The starting design is a 123-residue nanobody modeled against a Streptococcus addiction module toxin of the RelE/StbE family. Its CDR1 and CDR2 loops rest on the target's helices, while CDR3 runs along a strand. All structures and binding effects here are computed, and none has been tested experimentally.

Target sequence: MDYKIIYYTGALETLVEIKECIINNFKSETSAKKVVDNIMQKISALEIFPEVGFDADERFGKTLDKRHKTRGLTIEKDYIALYFVNDEKKEVIITHIVSTRSDYVKLFK

Starting binder: EVQLLESGGGEVQPGGSLRLSCAASGFTFRLDVLSWYRQAPGKQREWVSVIYAVDITKYAESVKGRFTISRDNAKNTLYLQMSSLRAEDTAVYYCAKPEPYTTGVGVEDYDYWGQGTLVTVKP

Predicted starting complex, target first:
Amino acid sequence: MDYKIIYYTGALETLVEIKECIINNFKSETSAKKVVDNIMQKISALEIFPEVGFDADERFGKTLDKRHKTRGLTIEKDYIALYFVNDEKKEVIITHIVSTRSDYVKLFK
Amino acid sequence: EVQLLESGGGEVQPGGSLRLSCAASGFTFRLDVLSWYRQAPGKQREWVSVIYAVDITKYAESVKGRFTISRDNAKNTLYLQMSSLRAEDTAVYYCAKPEPYTTGVGVEDYDYWGQGTLVTVKP
Repeated sequence: MDYKIIYYTGALETLVEIKECIINNFKSETSAKKVVDNIMQKISALEIFPEVGFDADERFGKTLDKRHKTRGLTIEKDYIALYFVNDEKKEVIITHIVSTRSDYVKLFK
Repeated sequence: EVQLLESGGGEVQPGGSLRLSCAASGFTFRLDVLSWYRQAPGKQREWVSVIYAVDITKYAESVKGRFTISRDNAKNTLYLQMSSLRAEDTAVYYCAKPEPYTTGVGVEDYDYWGQGTLVTVKP
């Protein structure tokens, strides 16, 4: 009865951007693939524990998206996967992947 | 609309090699996940390999070390390089994609399928 992980296109674009940034900065495709693989592996834990992430609305003091409860999963102190859960369909929807050092709350108006 | 068309199947001797192709259209190829599946006579369709948007690949245990999934984003084409072929590799091979993007590799996670290409490994 595992949940299915679904990625929004913007989250996928961010994963590609992370990979390309690491390649450009460290000249190592192997290192870039390891970082992205680690991100995806950490996200895959949501298949079993979909509600393990923090309540993002509570943490930031505002409703990030009125259509659903936004949760966040911190990955290795560097990234946050923002997501919501559809319990009816058994789906975890990854909406954004953001750097912990960015002002990512600005993405939500 | 999404279209997937496999080619490259045929007859091959044990230990031989084949490269399958899947021509794709109707979606943003470089950002999507694509898999190869196969179905042997009298058996259920089984997952063979997946390639994710960032070119991370995974393989079914039965094909690890013998099959290589790859793609050419400029040609919108997915490949499966098969080597050291065995009789148990005889099957119809399908390329498939989910909608929307998912990391699952179950048959029920995939929404679009090609018509398949037959690979026969014979003595």

Numbering is sequential along each chain, not by an antibody scheme. Each trial makes one substitution in the baseline, the best design so far.

## Trial 1: Val54Tyr

Binder Val54 in CDR2 nestles against target Leu15, Val16 and Val36, and its backbone hydrogen-bonds to Lys19. How would binding shift with Val54Tyr?

Prediction: It would likely weaken. No reliable pose emerges, though tyrosine may be too bulky for this helical patch with the loop as it stands.

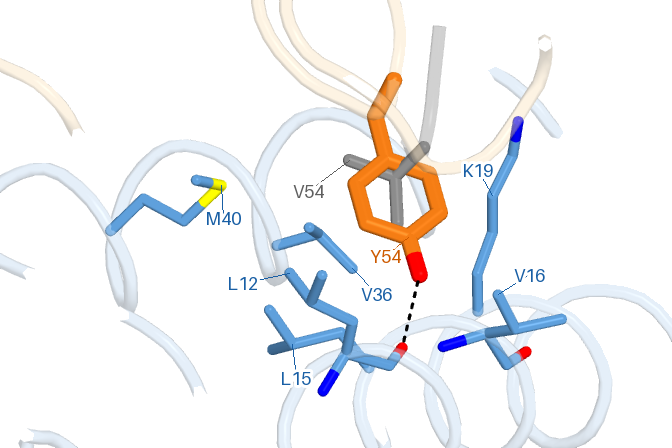
Val54Tyr near target Leu15, Val16 and Val36, with the old side chain gray, the new one orange and target residues blue. Dashes in these pictures mark polar contacts in a single prediction; the text goes by what most predictions agree on, which may be fewer bonds.

## Trial 2: Tyr101Asn

Binder Tyr101 in CDR3 pairs backbones with target Tyr7 and lies against Tyr7 and Leu12. True or false: Tyr101Asn would favor binding.

Prediction: False; it would disfavor binding. The variant's placement is uncertain, but small, polar asparagine plausibly covers this hydrophobic surface poorly.

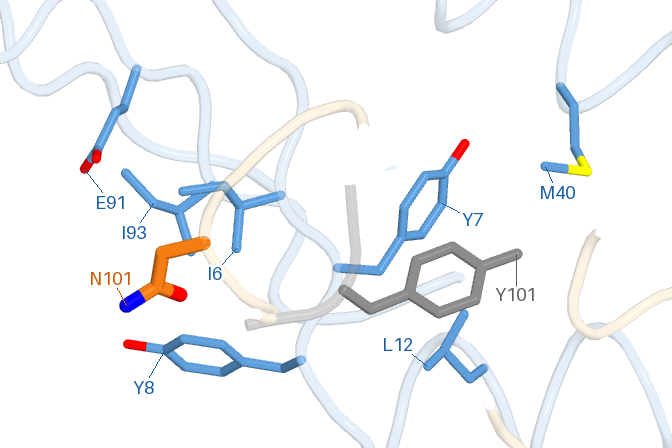
Tyr101Asn, laid onto the baseline's pose, near target Tyr7 and Leu12.

## Trial 3: Thr102Leu

Binder Thr102 touches target Lys4 and hydrogen-bonds to the Ile5 backbone. Can one order Thr102Leu without worrying about losing binding?

Prediction: No, binding likely drops. The pose is unresolved, but leucine lacks the hydroxyl that probably helps hold CDR3 to the strand.

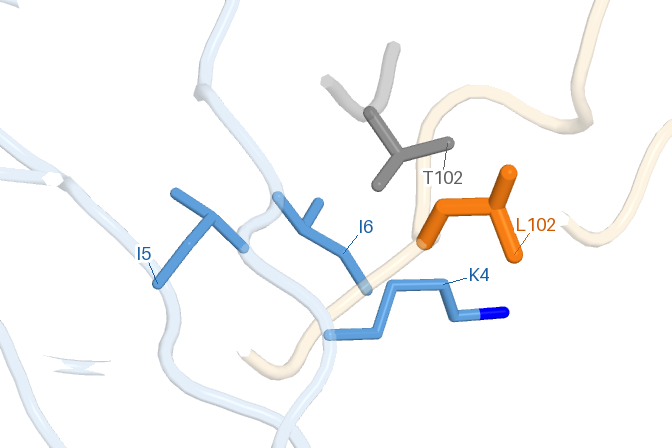
Thr102Leu, laid onto the baseline's pose, near target Lys4 and Ile5.

## Trial 4: Thr102Asp

Binder Thr102 still meets target Lys4 and Ile5. Would one anticipate Thr102Asp binding less well than the baseline?

Prediction: Yes, weaker binding is anticipated, again without a dependable pose. Aspartate might attract the lysine, but cannot donate a hydrogen bond as threonine does, which may matter more.

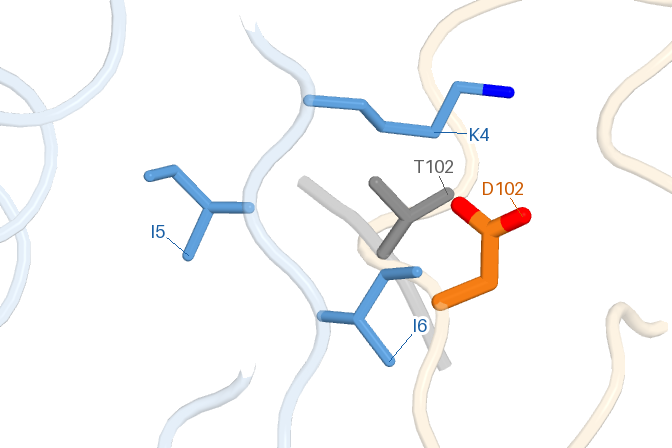
Thr102Asp beside target Lys4, Ile5 and Ile6.

## Trial 5: Tyr101Leu

Binder Tyr101 rests on target Tyr7 and Leu12. If Tyr101Leu were made, would binding suffer?

Prediction: Yes, it would. The new contacts cannot be trusted, but hydrophobicity alone seems insufficient on this baseline, and shape may also count.

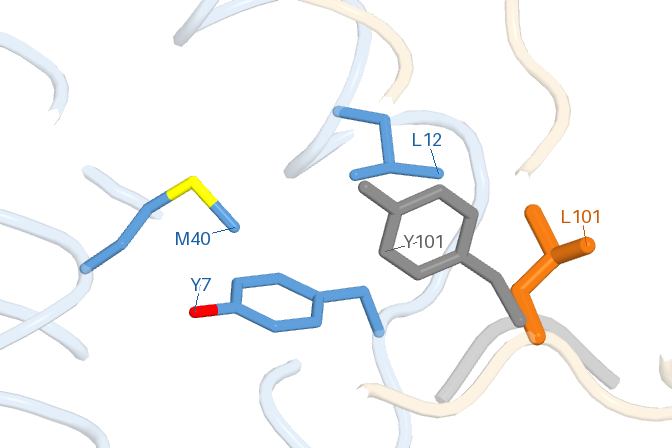
Tyr101Leu with target Tyr7, Leu12 and Met40.

## Trial 6: Pro100Arg

Binder Pro100 in CDR3 leans on target Ile6. How would binding shift with Pro100Arg?

Prediction: It would probably strengthen greatly. Arginine keeps the Ile6 contact and adds a salt bridge to target Glu91, while binder Leu31 gains target Leu12. A long side chain with a positive tip likely serves both strand residues at once. Pro100Arg joins the baseline.

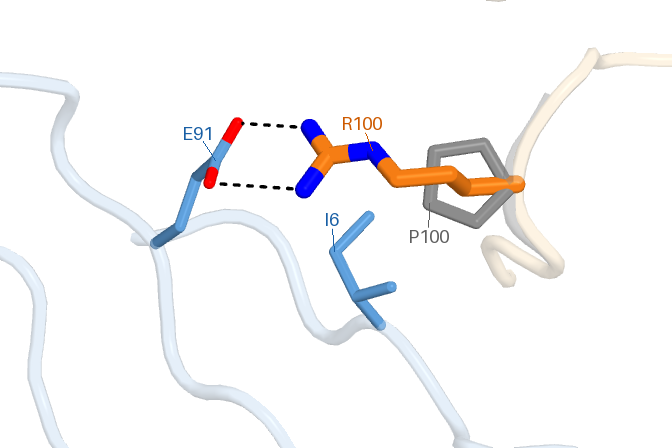
Pro100Arg with target Ile6 and Glu91.

## Trial 7: Arg30Tyr

Binder Arg30 in CDR1 only grazes target Glu13. True or false: Arg30Tyr would favor binding.

Prediction: False; it would disfavor binding. Tyrosine merely brushes target Val16, and binder Thr103 regains a backbone hydrogen bond with target Ile5. These contacts do not explain the decline.

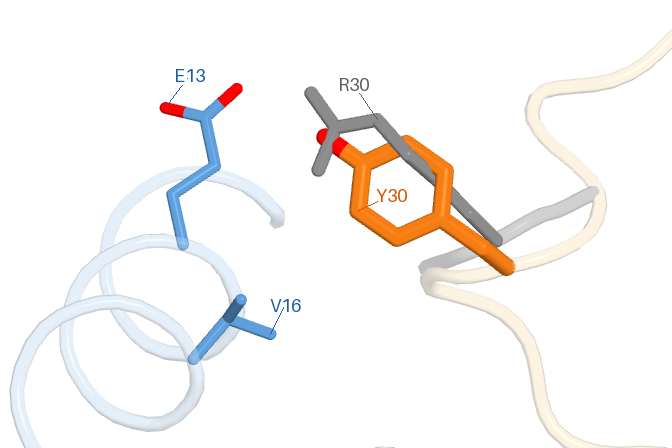
Arg30Tyr near target Glu13 and Val16.

## Trial 8: Asp55Glu

Binder Asp55 in CDR2 forms a salt bridge with target Lys19. Can one order Asp55Glu without risking binding?

Prediction: Yes, binding should hold steady. Glutamate keeps the bridge but lies near the like-charged target Glu29, so its extra reach apparently buys nothing. Asp55 stays.

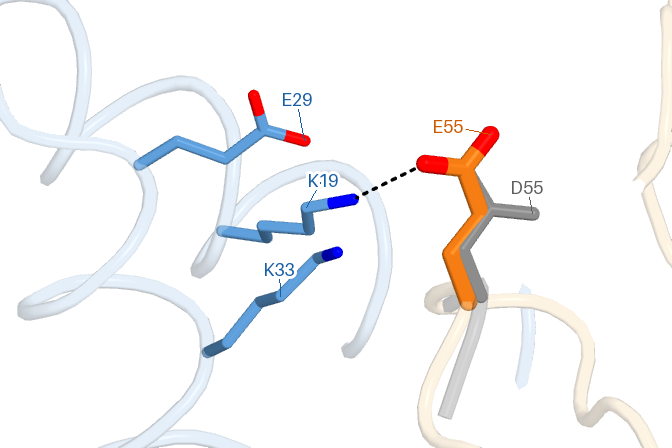
Asp55Glu with target Lys19 and Glu29.

## Trial 9: Gly104Ser

Binder Gly104 in CDR3 makes no lasting target contact. Would one anticipate Gly104Ser binding less well than the baseline?

Prediction: No; one would anticipate better binding. Serine makes no lasting contact either, so the interface offers no explanation, although replacing glycine may stiffen the loop. Gly104Ser is carried forward.

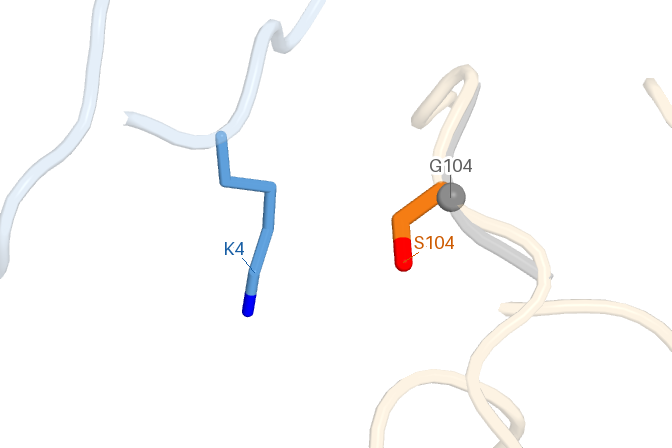
Gly104Ser with target Lys4.

## Trial 10: Val54Phe

Binder Val54 sits among target Leu15, Val16 and Val36, its backbone bonded to Lys19. If Val54Phe were made, would binding suffer?

Prediction: Yes, severely. The ring adds packing against target Lys19 and Met40, but the backbone bond disappears. Binder Leu31, Tyr52 and Asp55 also lose target Glu13, Met40 and Lys19, respectively. The bulk seems to displace neighbors, outweighing new CDR3 contacts with target Lys4 and Ile5.

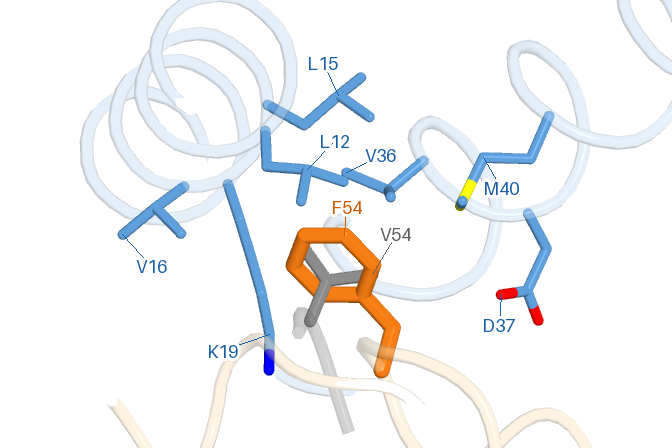
Val54Phe among target Leu15, Val16, Lys19, Val36 and Met40.

## Trial 11: Arg100Ser

Binder Arg100 lies along target Ile6 and pairs with Glu91. How would binding shift with Arg100Ser?

Prediction: It would likely weaken sharply. Serine hardly reaches Ile6 and forms no salt bridge, suggesting that arginine's length and charge are valuable here.

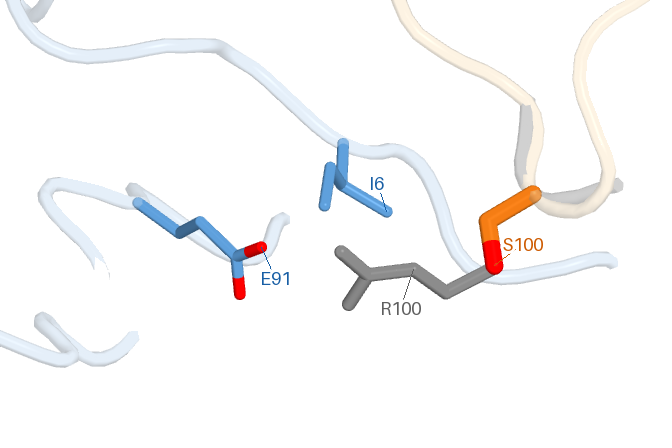
Arg100Ser with target Ile6 and Glu91.

## Trial 12: Ile56Trp

Binder Ile56 in CDR2 contacts target Val36 and Asp37. True or false: Ile56Trp would favor binding.

Prediction: False; it would disfavor binding. Tryptophan trades target Val36 for Met40 and Gln41. Binder Thr103 gains target Ile5 and Glu47, but binder Asp55 loses its salt bridge and Thr102 leaves target Lys4. The large ring probably shifts how the binder sits.

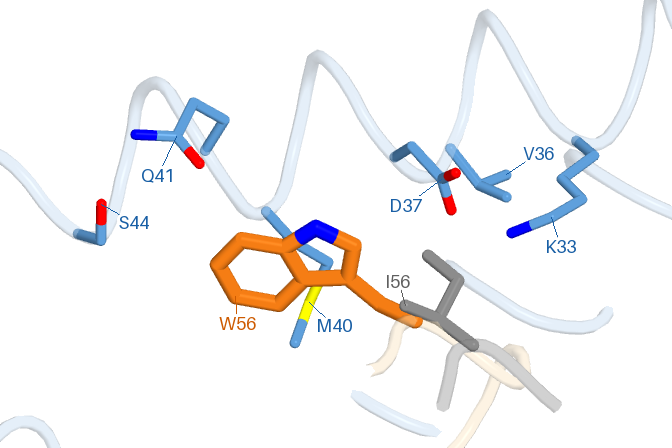
Ile56Trp near target Val36, Asp37, Met40 and Gln41.

## Trial 13: Tyr101Ile

Binder Tyr101 covers target Tyr7 and Leu12 and pairs backbones with Tyr7. Can one order Tyr101Ile without fear of losing binding?

Prediction: Yes, binding should hold steady. Isoleucine preserves those contacts, while binder Ala53 gains target Leu12 and binder Thr102 loses target Lys4. A ring thus seems dispensable. The contrast with leucine could reflect isoleucine's strand-friendly branching or the changed baseline. Tyr101 stays.

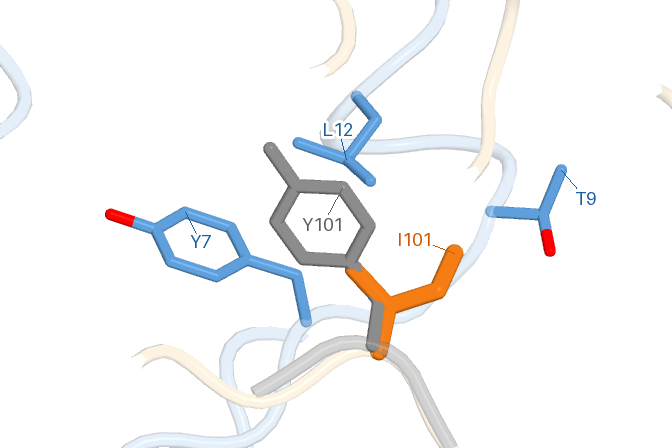
Tyr101Ile with target Tyr7 and Leu12.

## Trial 14: Leu31Val

Binder Leu31 in CDR1 presses against target Leu12 and Glu13. Would one anticipate Leu31Val binding less well than the baseline?

Prediction: Yes, much weaker binding is anticipated. Valine only skims target Leu12, Glu13 and Val16, and is probably too short to settle onto the helix.

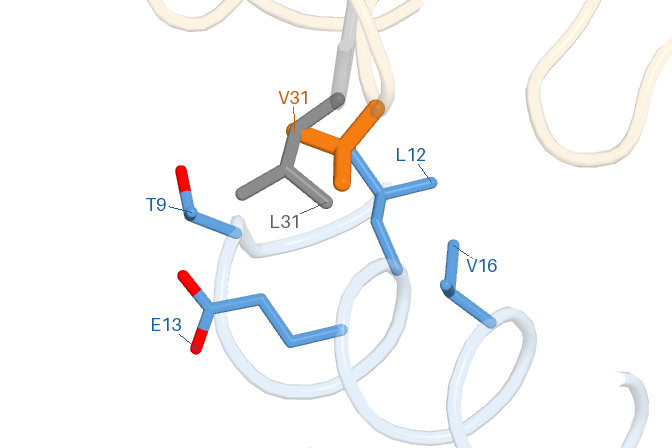
Leu31Val facing target Leu12, Glu13 and Val16.

## Trial 15: Thr103Gln

Binder Thr103 in CDR3 rests against target Tyr7. If Thr103Gln were made, would binding suffer?

Prediction: No, it would hold steady. Glutamine touches target Tyr7 and Met40, hydrogen-bonding to the former and to the latter's backbone, and binder Lys58 forms a salt bridge with target Asp37. Immobilizing and desolvating polar groups may cancel these gains. Thr103 stays.

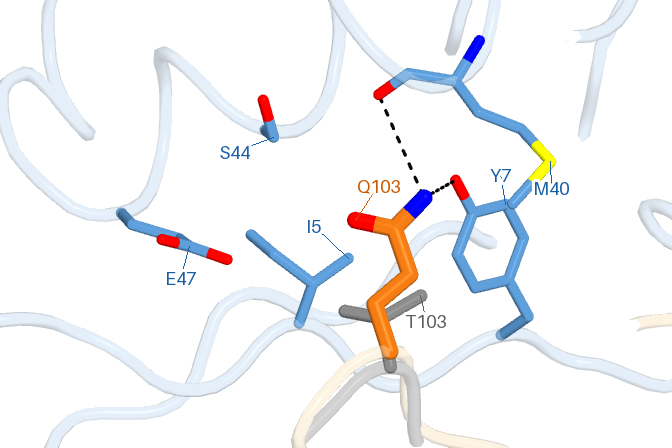
Thr103Gln with target Tyr7 and Met40.

## Trial 16: Tyr52Asn

Binder Tyr52 in CDR2 lies against target Met40. How would binding shift with Tyr52Asn?

Prediction: It would probably strengthen. Asparagine scarcely reaches Met40, but binder Leu31 gains target Val16. Removing bulk may let the loops settle better on the helices. Tyr52Asn enters the baseline.

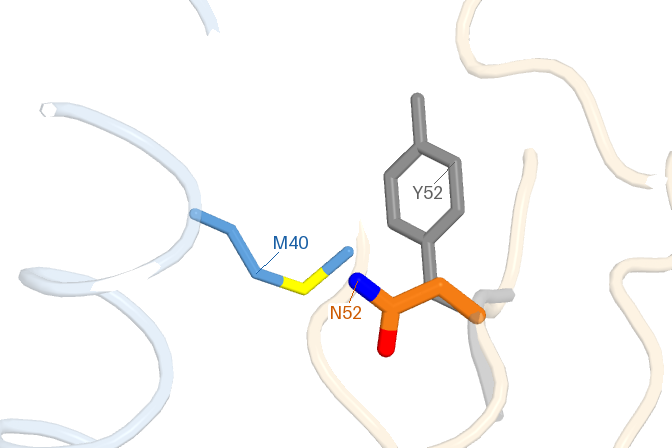
Tyr52Asn near target Met40.

## Trial 17: Val54Phe

With Asn52 in place, binder Val54 touches target Leu15, Val16, Lys19 and Val36 and keeps its backbone bond to Lys19. True or false: Val54Phe would favor binding.

Prediction: False; binding would be essentially unaffected. The ring trades target Lys19 for Leu12 and Met40, while binder Asp55 loses its salt bridge and binder Leu31 leaves target Val16. The smaller Asn52 may provide room that was missing in trial 10. Val54 stays.

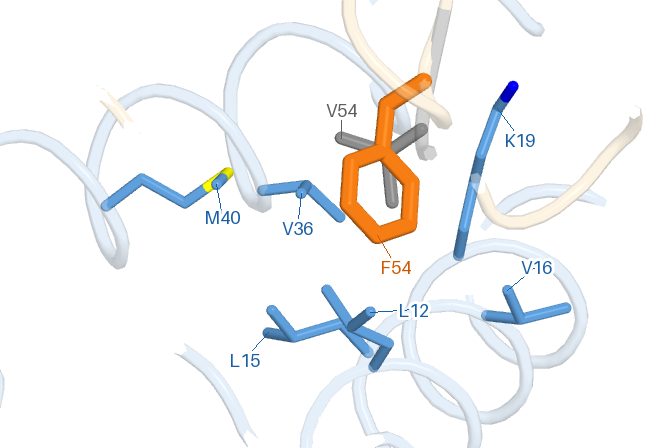
Val54Phe among target Leu12, Leu15, Val16, Val36 and Met40.

## The resulting design

The best design overall is Tyr52Asn/Pro100Arg/Gly104Ser. It is predicted to bind far better than the start, with a confidently modeled interface.

Final binder: EVQLLESGGGEVQPGGSLRLSCAASGFTFRLDVLSWYRQAPGKQREWVSVINAVDITKYAESVKGRFTISRDNAKNTLYLQMSSLRAEDTAVYYCAKPERYTTSVGVEDYDYWGQGTLVTVKP

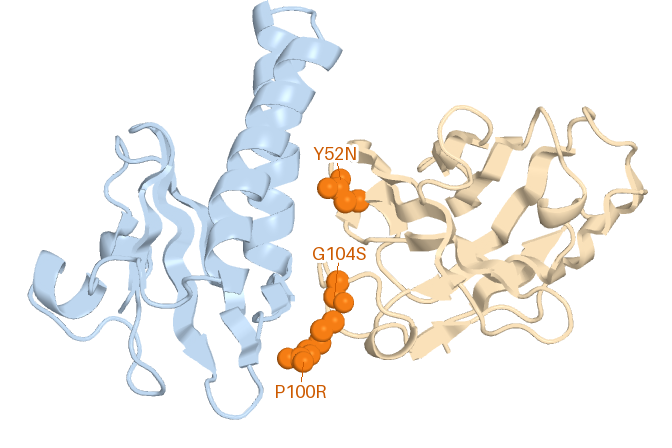
The final complex, with the target pale blue, the binder pale orange and the side chains changed from the start as orange spheres.

Along the target's strands, the predictions favor arginine at binder position 100, reaching target Ile6 and Glu91. Binder residues 101 to 103 hydrogen-bond to the target backbone, with tyrosine or isoleucine suiting 101, threonine preferred at 102, and threonine or glutamine acceptable at 103. Serine outranks glycine at 104 despite lacking a steady contact.

On the helices, the predictions favor leucine's reach at binder position 31, compact hydrophobic residues at 54 and 56, an acid at 55 facing target Lys19, and asparagine over tyrosine at 52. They argue against shortening binder residues 31 or 100, tyrosine at 30, leucine or aspartate at 102 and, at least in the starting design, asparagine or leucine at 101. Large rings at 54 or 56 are best avoided: they at most break even, and wherever a reliable pose forms they cost the salt bridge to target Lys19.